# A nanobody interface on a Lentzea glycosyl hydrolase

The surface covered by this nanobody lies on domain 2 of a family 20 glycosyl hydrolase from Lentzea. It combines helical segments bearing glutamate and arginine with proline-containing loops and neighbouring strands.

Target sequence: MAVRRHDKEPRRRTGQFLLCKGMDIRTIGNAGEAAKLLRRHVHEETGIVLGNSPDGVVMVTHEPAMRGLGEDGYALLVSPNAIMLRAATPAGLLHGVEQLRRLLSPGGRVPAVDLTHLTAPAVAPAWM

Starting nanobody: QVQLVESGGGLVQAGGSLRLSCAASGFPISDSDNRWYRQAPGKEREWVAAITRGEGSTYYADSVKGRFTISRDNAKNTVYLQMNSLKPEDTAVYYCNVKLRLNLLDSDSYWGQGTQVTVSA

Structure prediction before any mutation:
Amino acid sequence: MAVRRHDKEPRRRTGQFLLCKGMDIRTIGNAGEAAKLLRRHVHEETGIVLGNSPDGVVMVTHEPAMRGLGEDGYALLVSPNAIMLRAATPAGLLHGVEQLRRLLSPGGRVPAVDLTHLTAPAVAPAWM
Amino acid sequence: QVQLVESGGGLVQAGGSLRLSCAASGFPISDSDNRWYRQAPGKEREWVAAITRGEGSTYYADSVKGRFTISRDNAKNTVYLQMNSLKPEDTAVYYCNVKLRLNLLDSDSYWGQGTQVTVSA
Repeated sequence: MAVRRHDKEPRRRTGQFLLCKGMDIRTIGNAGEAAKLLRRHVHEETGIVLGNSPDGVVMVTHEPAMRGLGEDGYALLVSPNAIMLRAATPAGLLHGVEQLRRLLSPGGRVPAVDLTHLTAPAVAPAWM
Repeated sequence: QVQLVESGGGLVQAGGSLRLSCAASGFPISDSDNRWYRQAPGKEREWVAAITRGEGSTYYADSVKGRFTISRDNAKNTVYLQMNSLKPEDTAVYYCNVKLRLNLLDSDSYWGQGTQVTVSA
């Protein structure tokens, strides 16, 4: 059975990010599935269709070096200028995308936050 | 217990008007972001309009802007969608959605059962 917990209190920061038509998602590493889900959530919540661009200010980064977050952990930073979602695994990115959906208001507003979600590893399958 | 009941759908000729209602119980409607969606047969669900909690800022999809108006009556705990100048393309099941913020990170999303709007040519 997997045990999940939050090790840090999330921090609301000053301001908010505003999603607008014409904005793009930038992906780094194995982040394509997370970006697809994020695009779908934003469209469902606001009607805005985000594109893809290496210059996008909505950044979704698969960053294996962040192993300390655990298998399902992520770091989400929202500032007035950018959204940055980082995780060590594609699964962690998907969890971060779901968290971002919960923050998203009509009109495309996302409150500025600095959030680190840490998880413990799941119990290994018996065949391993 | 949170409940949402949509009403006001029906059959109307092109150019006509309908007013949809979404009556909420179990929480104050003013504490939630409220949205209307619609889904035509064989198509993906489409966001139509939204009104924010508190101040009540409103937002619309381009396809309905100028023809539809979302509003909220806090005393009746009800969200409305006034649909004017209806077109056959507006034919769909319309759904009310409520997103209730529980704390900084968490929100719950609730859906009504839907109400059919049919616009004949």

Every structure and every effect on binding described here comes from a predictive model, and none is measured. Residues are numbered sequentially along each chain, without an antibody numbering scheme. Each round edits the baseline, the best design so far.

## The binding loops at the target surface

Round 1 makes G54->Y in the binder's CDR2, where glycine has no lasting contact with the target. The binder is predicted to end up binding about as well as before. Tyrosine finds no partner either, which probably explains the indifference, and the baseline keeps glycine.

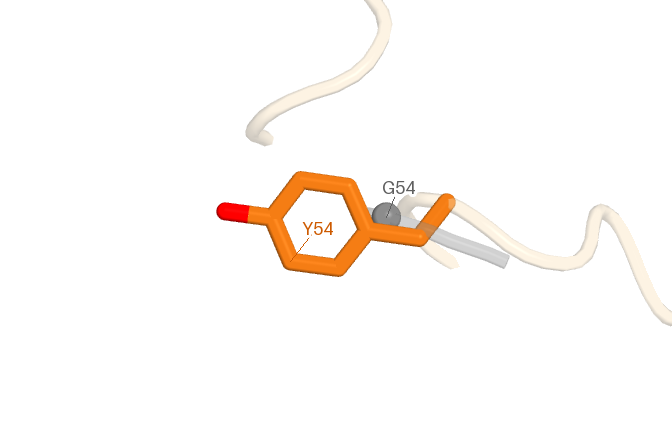
G54->Y, with the old side chain gray and the new one orange; target residues, blue in other close-ups, are too distant to be drawn. Only one of the repeated predictions is pictured each time, with dashes for its possible hydrogen bonds; a bond that most other predictions lack is treated as absent in the text.

Round 2 makes K99->I in CDR3. The lysine forms a salt bridge with target E45 and hydrogen-bonds to the backbone of target R101 and L104. The edit is predicted to be highly detrimental and is dropped. No reliable bound arrangement emerges, plausibly because isoleucine supplies neither the charge nor the hydrogen-bond donor.

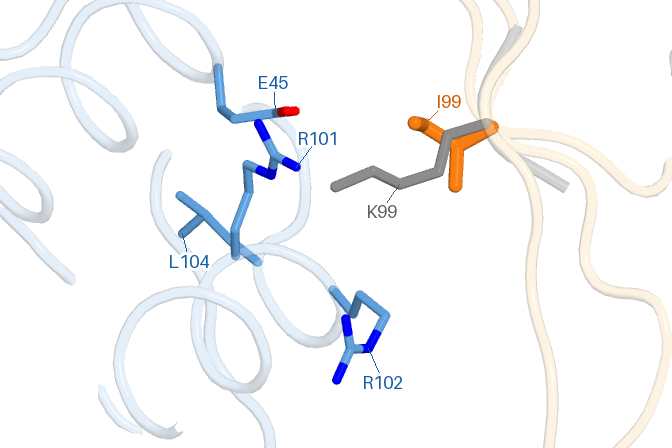
K99->I laid onto the baseline pose, with target E45, R101, R102 and L104.

Round 3 makes D33->T in CDR1, where aspartate rests against target P106. With this edit the modelled complex weakens sharply, so aspartate stays. The variant cannot be placed with confidence, and the proline contact alone does not explain so large a loss.

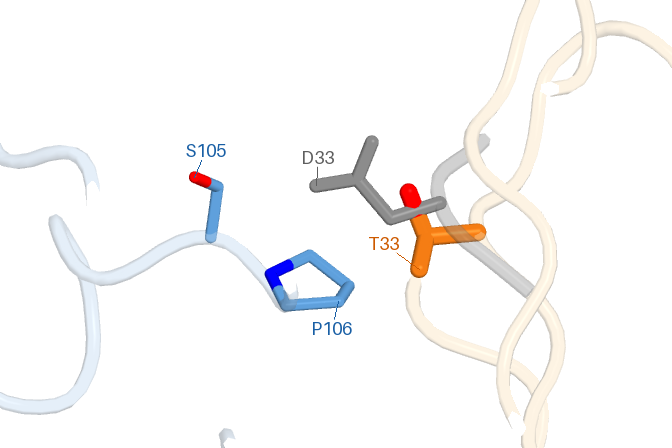
D33->T beside target S105 and P106.

Round 4 makes S107->D in CDR3, at a serine that only grazes target R102. The variant is expected to bind far less strongly than the baseline and is discarded. Its position is uncertain. Although aspartate could in principle pair with arginine, its bulk or charge may fit poorly here.

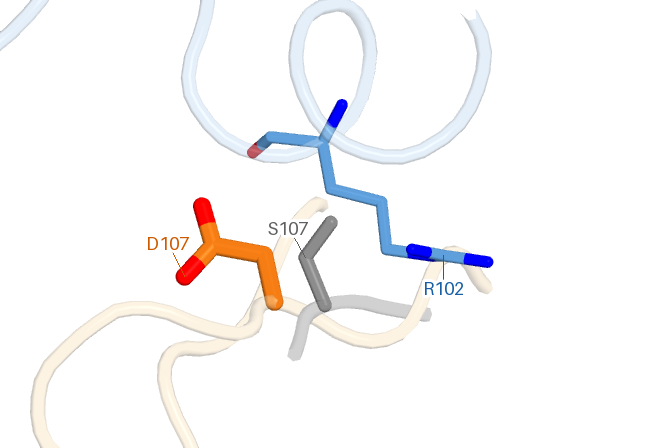
S107->D beside target R102.

Round 5 makes L105->D in CDR3. The leucine nestles against target P10, Q99 and L115, with a backbone hydrogen bond to that glutamine. The predicted grip loosens greatly, and the edit is rejected. No dependable complex is found, probably because a short, charged side chain suits this largely nonpolar patch badly.

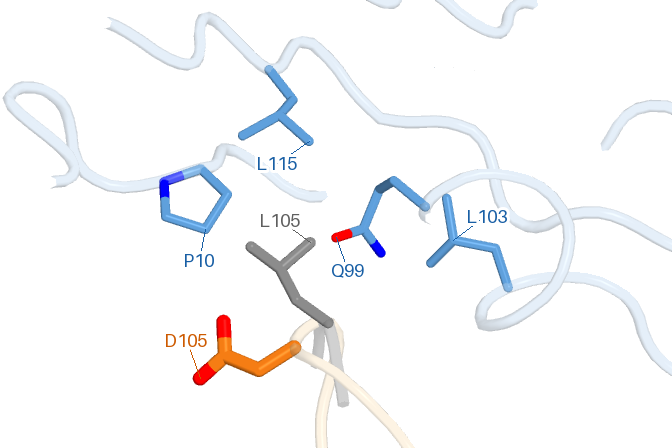
L105->D laid onto the baseline pose, with target P10, Q99, L103 and L115.

Round 6 makes S32->A in CDR1, at a serine with no persistent target contact. The binder ends up with better predicted binding, and A32 enters the baseline. Alanine has no persistent contact either, so the contacts leave the gain unexplained; an effect on loop shape is possible.

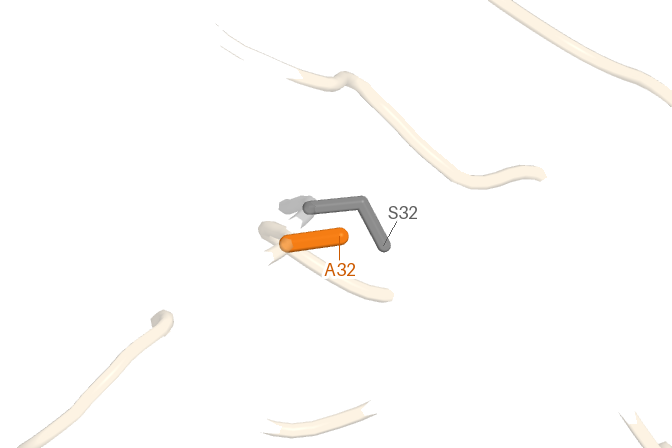
S32->A, with no target residue near enough to be drawn.

## CDR3 and CDR1 against the helices and prolines

Round 7 makes L105->I, at the binder leucine lying against target P10, Q99 and L115. The edit is predicted to be neutral and is not adopted. Isoleucine preserves this packing and the backbone hydrogen bond, while binder L104 gains contact with target R11. The patch appears to accept either aliphatic shape.

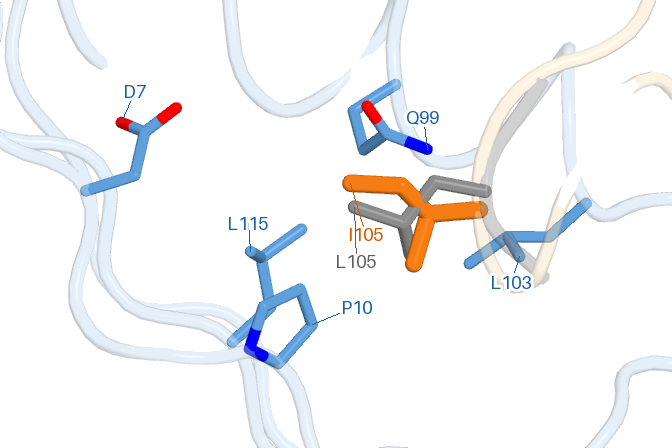
L105->I among target D7, P10, Q99, L103 and L115.

Round 8 combines D33->V and S107->M. In the current baseline, binder D33 touches target P106 and binder S107 hydrogen-bonds to the backbone of target R102. Owing to the pair, the computed complex weakens severely, and neither edit is kept. No trustworthy pose remains. Both edits remove polar groups, but their effects cannot be separated.

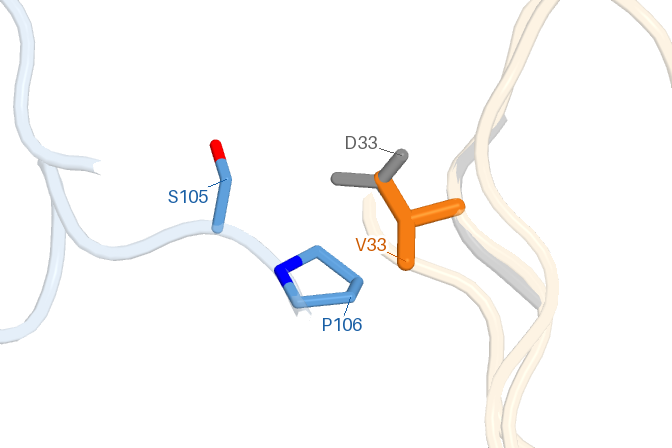
D33->V laid onto the baseline pose, with target S105 and P106.

Round 9 pairs D33->W with S107->D, again changing the residues that meet target P106 and R102. Predicted binding falls far below the baseline, which stands. The binding geometry is unresolved. Because S107->D was already damaging alone in the starting design, tryptophan's share of the loss is unknown.

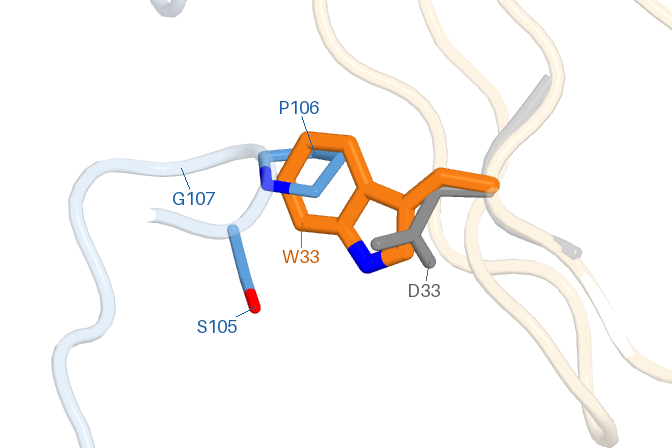
D33->W laid onto the baseline pose, with target S105, P106 and G107.

Round 10 makes K99->Y. The binder's lysine links target E45 to the backbone of target R101 and L104, and now also leans on target R102. The modelled grip loosens drastically, so lysine is retained. The variant has no convincing placement, suggesting that a neutral, rigid ring cannot replace a flexible side chain with a charged tip.

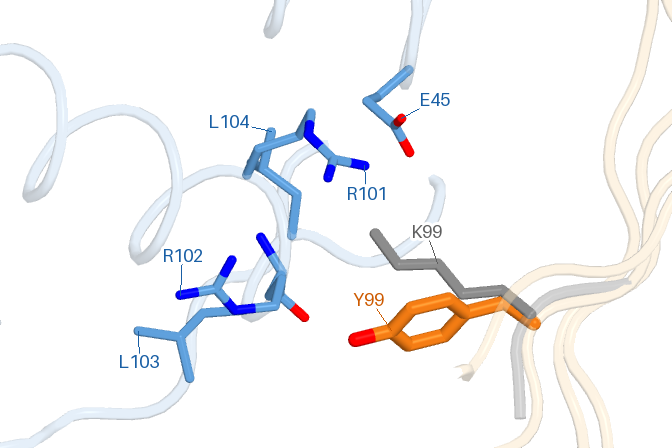
K99->Y laid onto the baseline pose, with target E45 and R101 through L104.

Round 11 makes L105->E, where the binder's leucine covers target P10, Q99 and L115. The binder is predicted to end up binding much worse, and the edit is set aside. No bound arrangement is reliable. Glutamate is longer than aspartate yet also fails, which points to the cost of burying charge.

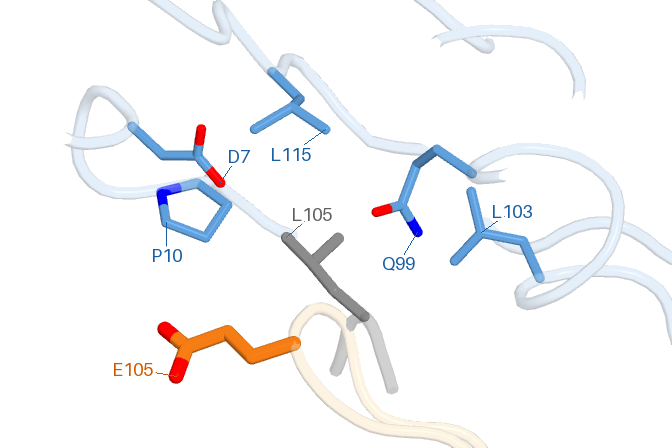
L105->E laid onto the baseline pose, with target D7, P10, Q99, L103 and L115.

## Along the target segment from R102 to R109

Round 12 makes R101->H in CDR3, where arginine hydrogen-bonds to the backbone of target R102 and L103. The edit is predicted to be beneficial and joins the baseline. Histidine only brushes target R102 through S105, but binder R53 gains a hydrogen bond to target S105. The shorter side chain may let CDR2 settle against this loop.

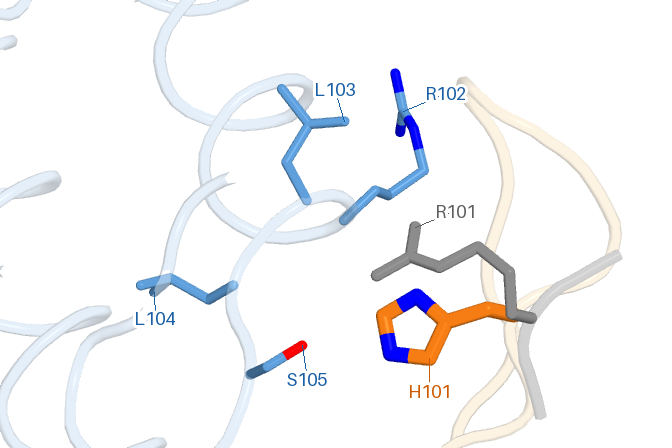
Binder R101->H beside target R102, L103, L104 and S105.

Round 13 makes S107->T, at the binder serine that lies against target R102 and hydrogen-bonds to its backbone. The modelled complex weakens greatly, and serine stays. Threonine makes only glancing contact with that arginine. Binder L104 gains packing against target L103, but the hydrogen bonds from binder R53 to target S105 and from binder L105 to target Q99 disappear. The added methyl group probably crowds a close fit and shifts the binder.

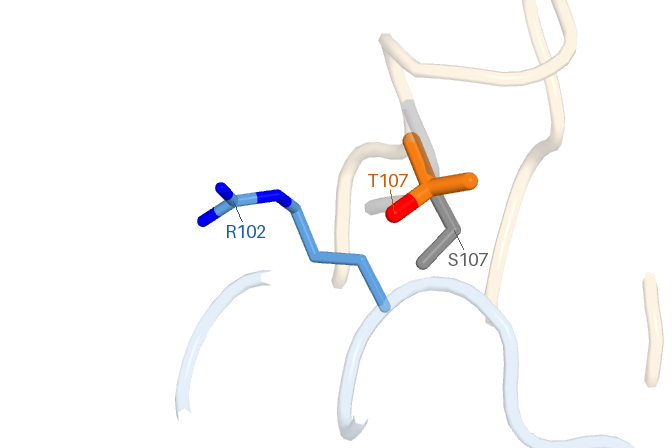
S107->T beside target R102.

Round 14 combines E55->D in CDR2 with L105->I in CDR3. The glutamate has no stable partner, while the leucine contacts target P10, Q99 and L115. The variant is expected to bind more strongly, and both edits are carried forward.

Binder D55 now forms a salt bridge with target R109, to which binder S57 adds a hydrogen bond. Binder I105 still sits against target P10 and L115 and keeps the backbone bond to target Q99. Since L105->I alone was neutral on an earlier baseline, a better-placed carboxylate is the likelier source of the gain, although E55->D is not tested separately.

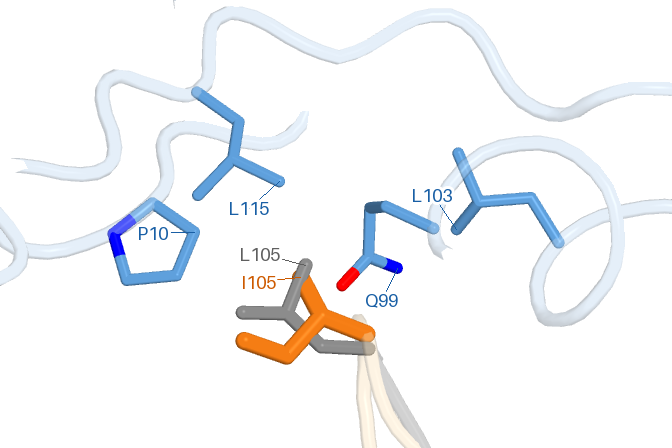
L105->I among target P10, Q99, L103 and L115.

Round 15 makes K99->R, at the binder lysine engaging target E45, R101, R102 and L104. The predicted grip loosens greatly, and the baseline is unchanged. Arginine keeps the salt bridge with target E45 but loses the backbone hydrogen bonds and brings its positive charge near target R101. Binder D33 and R53 release target S105, and binder D55 releases target R109, although binder R35 and Y37 gain packing against target P106 and E44, respectively. The site seems to need lysine's compact tip as well as its charge.

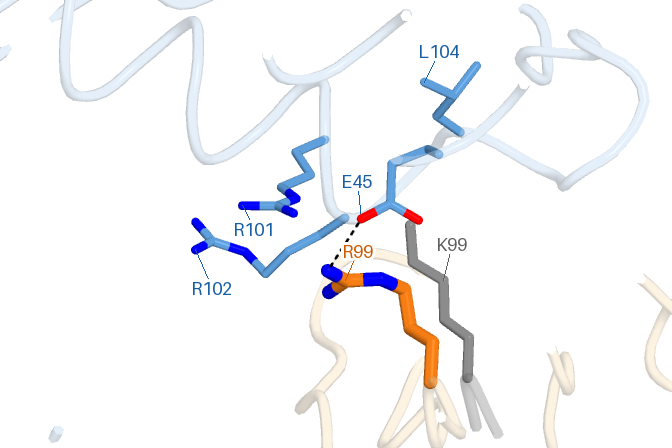
K99->R with target E45, R101, R102 and L104.

Round 16 makes Y59->S in CDR2. The tyrosine lies across target P106 and G107 and hydrogen-bonds to target R109. The binder ends up with worse predicted binding, so tyrosine remains. Serine scarcely reaches the proline and glycine and loses the hydrogen bond, presumably because it is too short to span the loop.

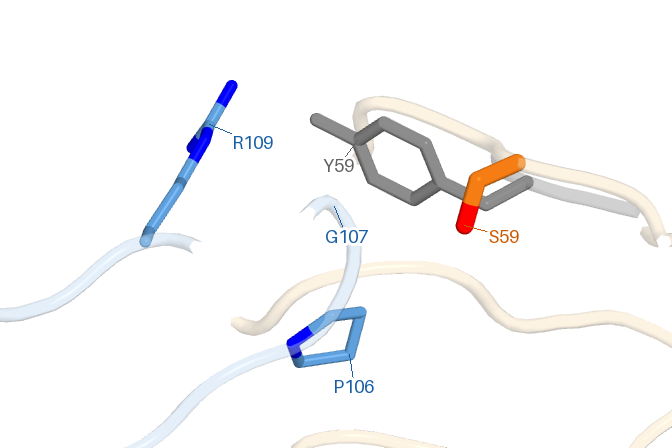
Y59->S beside target P106, G107 and R109.

## The interface as a whole

The best design is that of round 14, carrying S32->A, E55->D, R101->H and L105->I. It is predicted to bind far better than the starting nanobody, and its interface is modelled with confidence.

Final nanobody: QVQLVESGGGLVQAGGSLRLSCAASGFPISDADNRWYRQAPGKEREWVAAITRGDGSTYYADSVKGRFTISRDNAKNTVYLQMNSLKPEDTAVYYCNVKLHLNLIDSDSYWGQGTQVTVSA

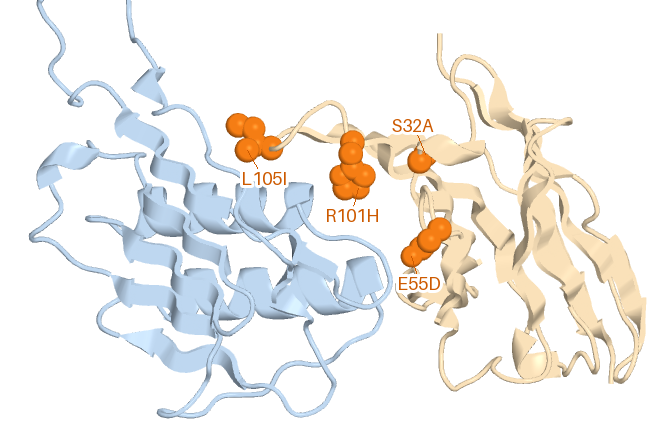
The final complex, with the target pale blue, the binder pale orange and the side chains that differ from the start as orange spheres.

The predictions favor a binder anchored by lysine at position 99, joining target E45 to nearby target backbone. They also favor a small serine at binder 107 against target R102, and leucine or isoleucine at binder 105 over target P10 and L115.

Around target P106, the preferred binder residues are aspartate at 33 and tyrosine at 59, while binder D33, R53 and H101 all hydrogen-bond to target S105 in the final model. Target R109 is met by binder D55, S57 and Y59, and alanine at binder 32 appears to help indirectly.

The changes to avoid in the binder, according to these predictions, are acidic residues at 105, added bulk at 107, loss of the aspartate at 33 or the ring at 59, and replacement of K99, even by arginine.